The target is acylneuraminate cytidylyltransferase from Roseivirga. The site spans several of its strands, with neighbouring helices and loops, and combines hydrophobic side chains with a number of acidic ones.

Target sequence: MPGKNLMKFSGNPLLYYSIMFAIKSKTFSHIIVSSDDDEILKYAESFGVAALKRPDSIAGDFSPTISAAQHALASLDSIDVSAFVTLQPTNPARVFDHLNQSLEKFYSSEESAVITVSEMNKKLGVLKEGKWQPQFYKPGQRSQDIEKLYYENGNLYISRPEFIRSGNIFDTNSETLVIDAIPYAIDIDTMEDFIIGESVFATYRSRIDY

Starting minibinder, 77 residues: MVAVPSKEPLWDPTPEARRIFERIRRVVDEGEDMPEEEMERLIRVLRELKEETGDFYPLYLRQELRRALREKRRRSQ

In silico complex, binder last:
């Protein structure tokens, strides 16, 4: 959905929540909004955060997220960066304590990225010629006996600068912080996500920092 | 969007804390030597400073000092 970062979500543009979270956390010396959209950049500037225009070579819906991250990191060349935190505007429901715990893990691990994940409680499978192929369980297996699965919820990514330079947000040795899916795994992509996400956000707003 | 924590204190450190940070920076950035026992002590001090201030700068220095200690131990084998 084009322009979704400026669409109203619970009374504010969707991007508002990530910007205000970053500012109010009092954790960051530099906050950058990267976009190819001048209206988004103008909005970011109204908060006094850096607005970085993406060049045409990495602009558009099909550009990899890593290219935007590399461009943003390169813009900080005169600053010695210790951690690179990605705050996706599509994930409006964050809390300061999750950021604090993630940064604690990050600096303690010395070598790893940190990502947030939530429990996946559904039985998953693939379709092969319309036929169900269970993944990570066997047909008839009791729910309590199935291996616990998790999914990356997009809430927080904390990367090493050298990971970003090599083309990676995280890797297979990444540390994790497990957080509740409701409300923290809100992820806005469609109009249905807006409708559902606004209802969840409103119900749990006392547990969300912005 | 993206954000980066500072490689400087976000609070006004005491003169004592500032002296500790400067000593550690000389070890980490400039290769100044420091006894392993002192490195271990300062690693604990940096944890305490994070707990007292809520600022992540001490944890960044702690990470770097731990790397330096590990490197020093490897060279002595």
């Amino acid at each position: 959905m084009p322009g979704k970062n400026l669409m109203k979500f619970s009374g504010n543009p969707l991007l508002y929540y990530s910007i205000m979270f970053a500012i109010k956390s009092k954790t960051f010396s530099h906050i950058i909004v990267s976009s190819d959209d001048d209206e988004i950049l103008k909005y970011a500037e109204s908060f006094g955060v850096a607005a970085l225009k993406r060049p045409d070579s990495i602009a558009g819906d099909f550009s990899p997220t890593i290219s935007a991250a590399q461009h943003a990191l390169a813009s900080l060349d005169s600053i010695d960066v210790s951690a690179f935190v990605t705050l996706q505007p599509t994930n409006p429901a964050r809390v300061f304590d999750h950021l604090n715990q993630s940064l604690e893990k990050f600096y303690s691990s010395e070598e790893s990225a940190v990502i947030t994940v939530s429990e996946m409680n559904k039985k998953l499978g693939v379709l092969k010629e319309g036929k169900w192929q269970p993944q990570f369980y066997k047909p008839g297996q009791r729910s309590q006996d199935i291996e616990k699965l998790y999914y990356e919820n997009g809430n927080l990514y904390i990367s090493r600068p050298e990971f970003i330079r090599s083309g990676n947000i995280f890797d297979t040795n990444s540390e994790t912080l497990v957080i509740d899916a409701i409300p923290y795994a809100i992820d806005i992509d469609t109009m249905e996500d807006f409708i559902i996400g606004e209802s969840v956000f409103a119900t749990y707003r006392s547990r969300i920092d912005y | 969007m993206v954000a980066v924590p500072s490689k400087e204190p976000l609070w006004d450190p005491t003169p004592e804390a500032r002296r500790i940070f400067e000593r550690i920076r000389r070890v980490v950035d400039e290769g100044e030597d420091m006894p392993e026992e002192e490195m271990e002590r300062l690693i604990r001090v940096l944890r305490e400073l994070k707990e007292e201030t809520g600022d992540f700068y001490p944890l960044y220095l702690r990470q770097e000092l731990r790397r330096a200690l590990r490197e020093k131990r490897r060279r002595s084998q």

All structures and binding outcomes here were predicted by computation, not measured. At the start, the binder's N-terminal strand paired with target strands, while its second and third helices met the stretch from target Asn100 to Glu111. Each trial was made on the best design so far.

Trial 1 was F56D+R70E, both in the third helix. Binder Phe56 had rested against target Thr27, Asn100, Leu103 and Tyr107, and binder Arg70 had formed salt bridges with target Glu110 and Glu111. With both mutations in place, predicted binding was far weaker than for the starting design. The variant could not be placed reliably on the target. Losing an aromatic contact and putting a carboxylate beside glutamates could each have hurt, but their effects were not separated.

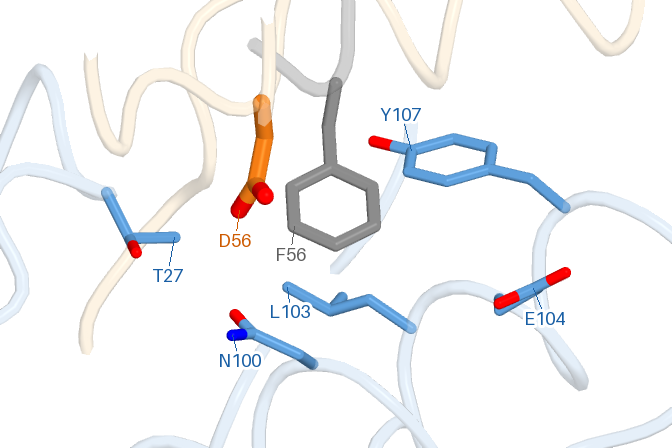
F56D, with the old side chain in gray, the new one in orange, and target Thr27, Asn100, Leu103, Glu104 and Tyr107 in blue. Dashes in these pictures mark polar contacts in a single prediction; the text counts only contacts that most of the models share.

Trial 2 made A3Q in the strand, where binder Ala3 touched target Phe28 and Ile31 and shared a backbone hydrogen bond with Val85. For this variant, computed binding strength stayed about the same. Glutamine kept those contacts and also reached target Ala22, Val85 and Leu87, so there was apparently room for it, but no clear benefit. Alanine stayed.

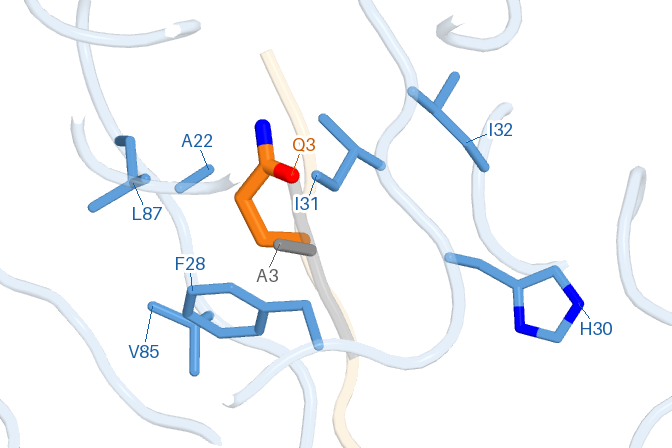
A3Q among target Ala22, Phe28, Ile31, Val85 and Leu87.

Trial 3 changed the following loop with K7R+L10D. Binder Lys7 had lain along target Asp80, Val81 and Ser82, salt-bridging Asp80, while binder Leu10 touched target Thr27. The modelled complex bound less tightly than the best design so far. Arginine kept the salt bridge but lost Val81 and Ser82, and aspartate only grazed target Lys26. Reduced packing at either position may have been responsible.

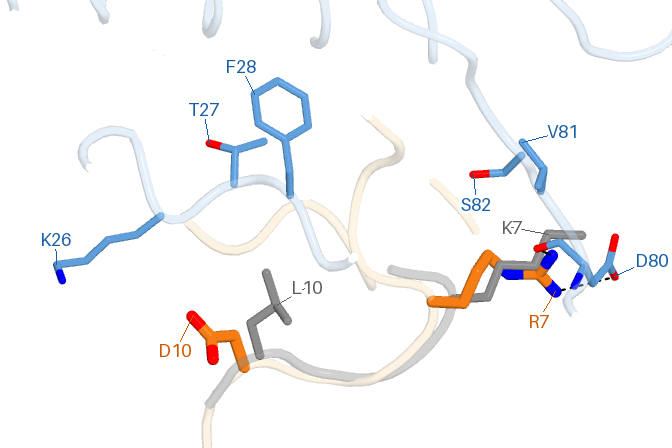
K7R+L10D with target Lys26, Thr27, Asp80, Val81 and Ser82.

Trial 4, A3R+F56Y, replaced the binder's alanine beside target Phe28 and Ile31 and its phenylalanine against Leu103 and Tyr107. Carrying this pair, the binder was predicted to be impaired in binding. Arginine made only glancing contacts and lost the backbone bond to target Val85. Tyrosine retained most of the ring's contacts and hydrogen-bonded to target Asn100. That makes the disturbed strand the likelier cause, though neither mutation was tested alone.

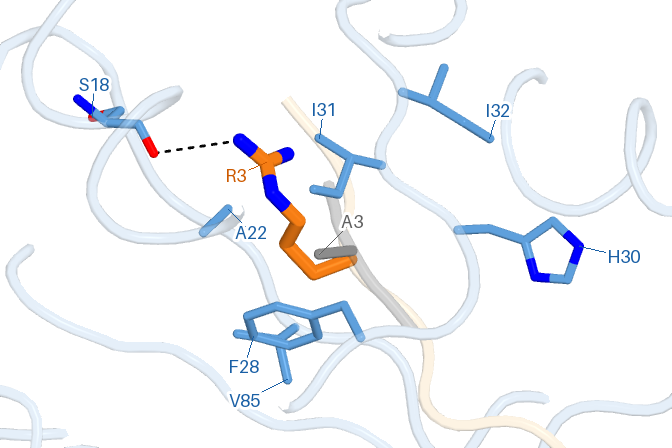
A3R near target Phe28, His30, Ile31, Ile32 and Val85.

Trial 5 tried F56T alone, swapping the ring that touched target Thr27, Asn100, Leu103 and Tyr107 for a small, branched side chain. With F56T in place, computed binding was weaker than for the best design so far. Threonine reached only Leu103, and binder Val4 also lost packing. The ring's broad surface probably helped span this patch.

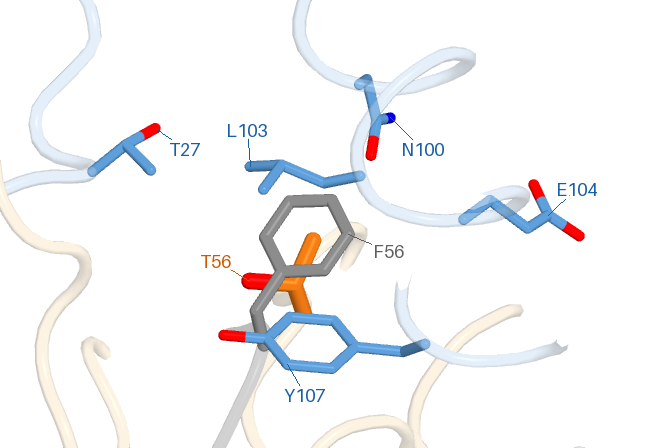
F56T facing target Thr27, Asn100, Leu103 and Tyr107.

Trial 6 made R47Y in the second helix, where binder Arg47 had a salt bridge with target Glu104. For this variant, predicted binding strength grew, and R47Y was carried forward. Tyrosine hydrogen-bonded to Glu104 instead. Binder Lys50 gained a hydrogen bond to target Asn100, and binder Gln63 reached the backbone of target Tyr107 and Ser109, although some other contacts disappeared. The benefit may have come from the helices settling differently on the target.

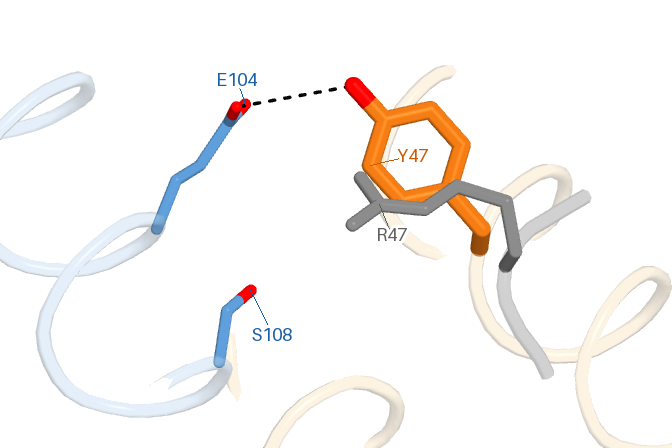
R47Y beside target Glu104 and Ser108.

Trial 7 was K50R, a turn further along that helix. Binder Lys50 had hydrogen-bonded to target Asn100 and paired with Glu104. The resulting complex was predicted to bind less tightly than the R47Y design. Arginine preserved the salt bridge but not the bond to Asn100, suggesting that lysine's compact charged tip fitted better between these partners.

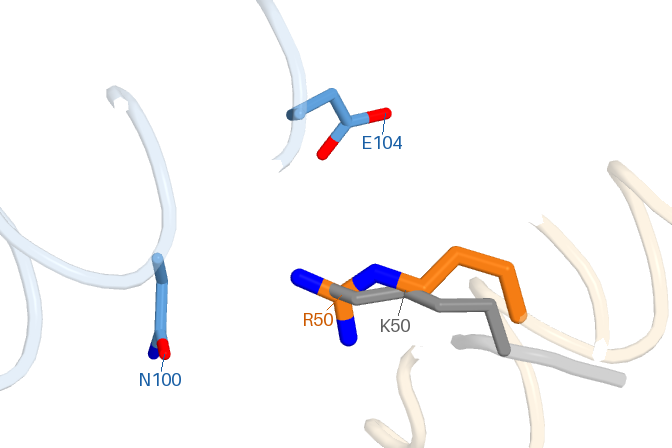
K50R with target Asn100 and Glu104.

Trial 8 made Q63E in the third helix. Binder Gln63 had leaned on target Tyr107 and hydrogen-bonded to Arg160 and the backbone of Tyr107 and Ser109. Carrying Q63E, the binder was severely impaired in predicted binding, and no dependable bound arrangement emerged. Glutamate has nearly glutamine's shape, but its side chain cannot donate hydrogen bonds to backbone carbonyls. That, and a negative charge near target Glu110, plausibly explains the loss.

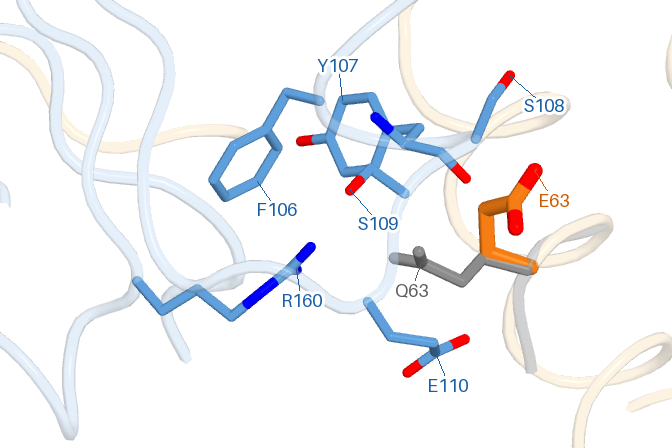
Q63E laid onto the earlier design's pose, with target Tyr107, Ser109, Glu110 and Arg160.

Trial 9 combined V2I+F56R. Binder Val2 had touched target Ile32 and Phe84, and binder Phe56 still covered the patch around target Leu103 and Tyr107. With these mutations in place, modelled binding was weaker than for the best design so far. Isoleucine kept the backbone pairing but traded packing on Ile32 for target Ala72. Arginine hydrogen-bonded to target Asn100 and touched Leu103, but lost Thr27 and Tyr107. The missing ring is a reasonable suspect, though V2I may have contributed.

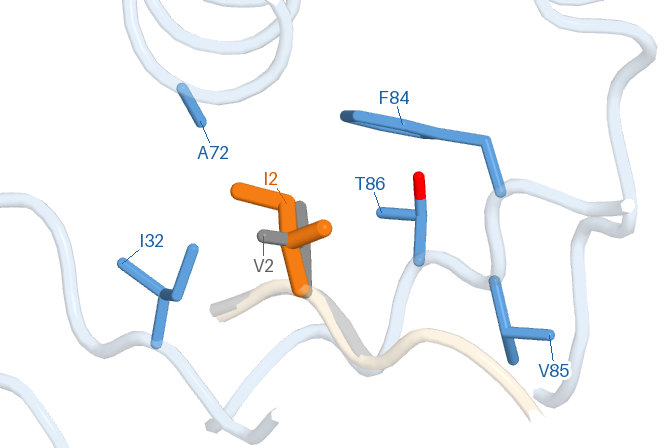
V2I among target Ile32, Ala72 and Phe84.

Trial 10 was V4I. Binder Val4 had paired with the backbone of target Ser29 and His30 and nestled against Leu76, Val81 and Phe84. For this variant, expected binding strength persisted at about the same level. Isoleucine's only steady contact was with target Ala83, so the contacts do not explain why so little changed. Valine was retained.

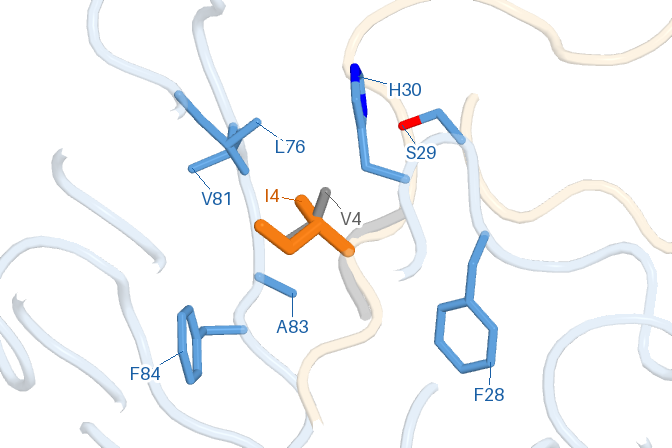
V4I with target Ser29, His30, Leu76, Val81, Ala83 and Phe84.

Trial 11 introduced W11R+L49I. Neither binder Trp11, in the loop, nor Leu49, in the second helix, had touched the target consistently. The computed complex bound more tightly than the best design so far, and both mutations were kept alongside R47Y. The new arginine hydrogen-bonded to the backbone of target Lys26, while isoleucine still made no lasting contact. That bond may have helped, but an indirect effect of L49I cannot be excluded.

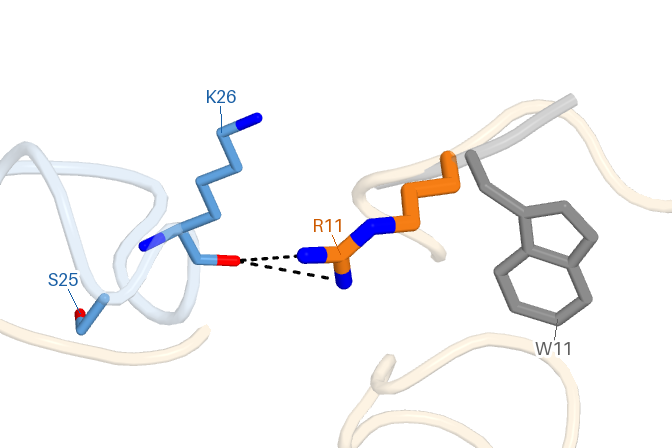
W11R near target Ser25 and Lys26.

Trial 12 made A3P, again replacing the binder alanine that touched target Phe28 and Ile31 and paired with Val85. Carrying A3P, the binder was predicted to be greatly impaired in binding. Proline touched target Ala22, Phe28 and Leu87 and retained a backbone bond with Val85, but binder Met1, Val2 and Val4 each lost some packing. Since the larger glutamine had been tolerated, proline's constrained backbone and missing amide hydrogen are likelier causes than size.

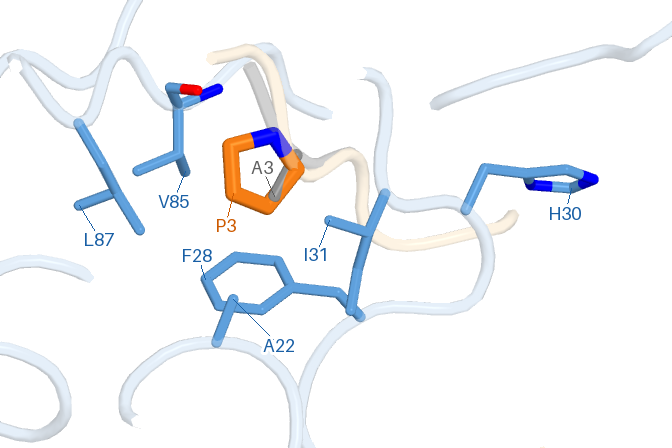
A3P among target Ala22, Phe28, Ile31, Val85 and Leu87.

Trial 13 was Y60Q in the third helix, where binder Tyr60 lay against target Ser82 and Tyr107. With Y60Q in place, predicted binding was much weaker than for the best design so far. Glutamine still touched Tyr107 and hydrogen-bonded to Ser82, but binder Lys7 and Leu10 lost contacts. The aromatic ring may have both filled this space and supported the binder's loop.

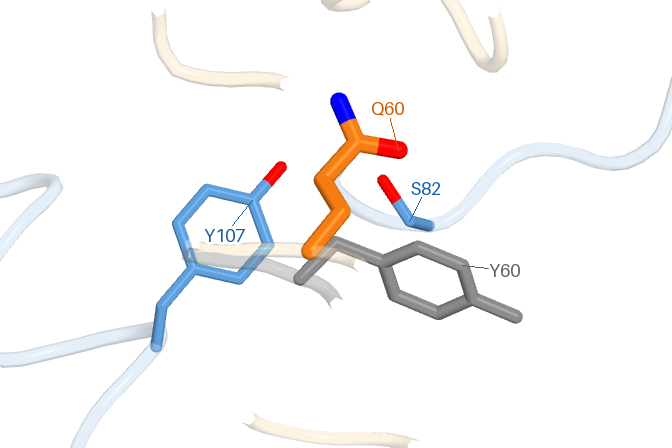
Y60Q beside target Ser82 and Tyr107.

Trial 14 made P5L in the strand. Binder Pro5 had touched target Phe28 and Ala83 and paired with the backbone of Ser82. For this variant, computed binding strength grew greatly, and P5L was carried forward. Leucine kept those contacts, reached target Thr27 and Leu103, and added backbone hydrogen bonding, including to Ala83. It probably helped both by supplying the amide hydrogen that proline lacks and by filling more hydrophobic space.

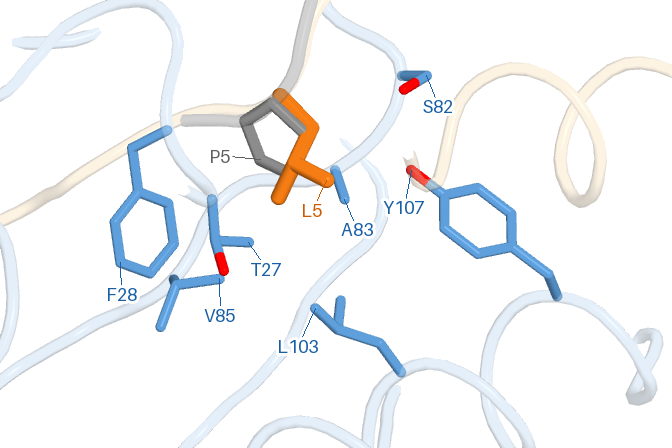
P5L with target Thr27, Phe28, Ser82, Ala83 and Leu103.

Trial 15 tried K7N in the loop. Binder Lys7 had held target Asp80 through backbone pairing and a salt bridge, and also touched Val81 and Ser82. The modelled complex bound less tightly than the best design so far. Asparagine kept the backbone pairing and hydrogen-bonded to Asp80, but lost the salt bridge and the Val81 contact. Lysine's charge and long aliphatic stem may both have mattered.

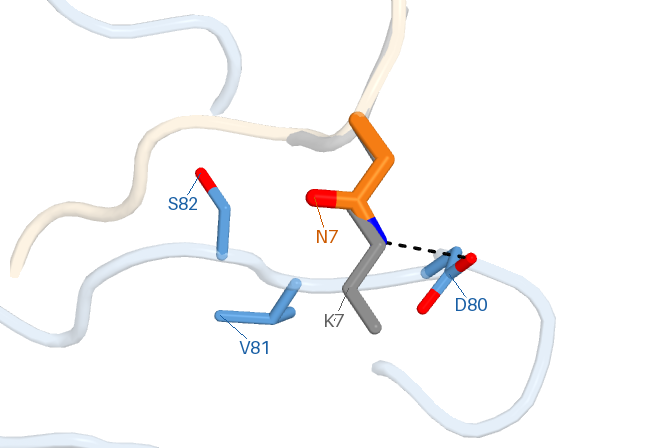
K7N beside target Asp80, Val81 and Ser82.

The best design overall came from trial 14 and carried P5L+W11R+R47Y+L49I. It was predicted to bind far better than the start, with a confidently modelled interface.

Final sequence: MVAVLSKEPLRDPTPEARRIFERIRRVVDEGEDMPEEEMERLIRVLYEIKEETGDFYPLYLRQELRRALREKRRRSQ

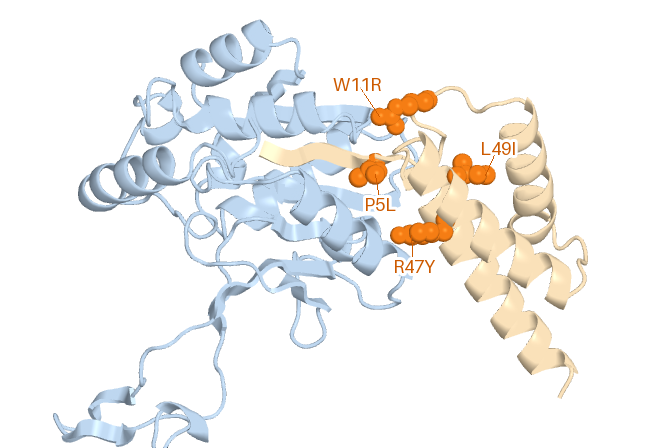
The whole final complex, with the target in pale blue, the binder in pale orange and the side chains that differ from the start as orange spheres.

For this target, the predictions favor an N-terminal binder strand that pairs through its backbone and presents nonpolar side chains: Met1, Val2, Ala3, Val4 and especially Leu5, against target Phe28 and Leu103. Glutamine at position 3 and isoleucine at 4 were tolerated, while proline was disfavored at both 3 and 5. In the loop, they favor binder Lys7 beside target Asp80, with Arg11 supported only in combination with Ile49.

On the binder's helices, the predictions favor aromatic Phe56 and Tyr60 around target Tyr107, a neutral amide at binder position 63 for the target's backbone, and binder Tyr47 and Lys50 facing target Glu104. They argue against replacing those third-helix rings with smaller polar groups, and against adding acidic residues to the binding face: every variant that did so lost predicted affinity, although only Q63E tested it in isolation.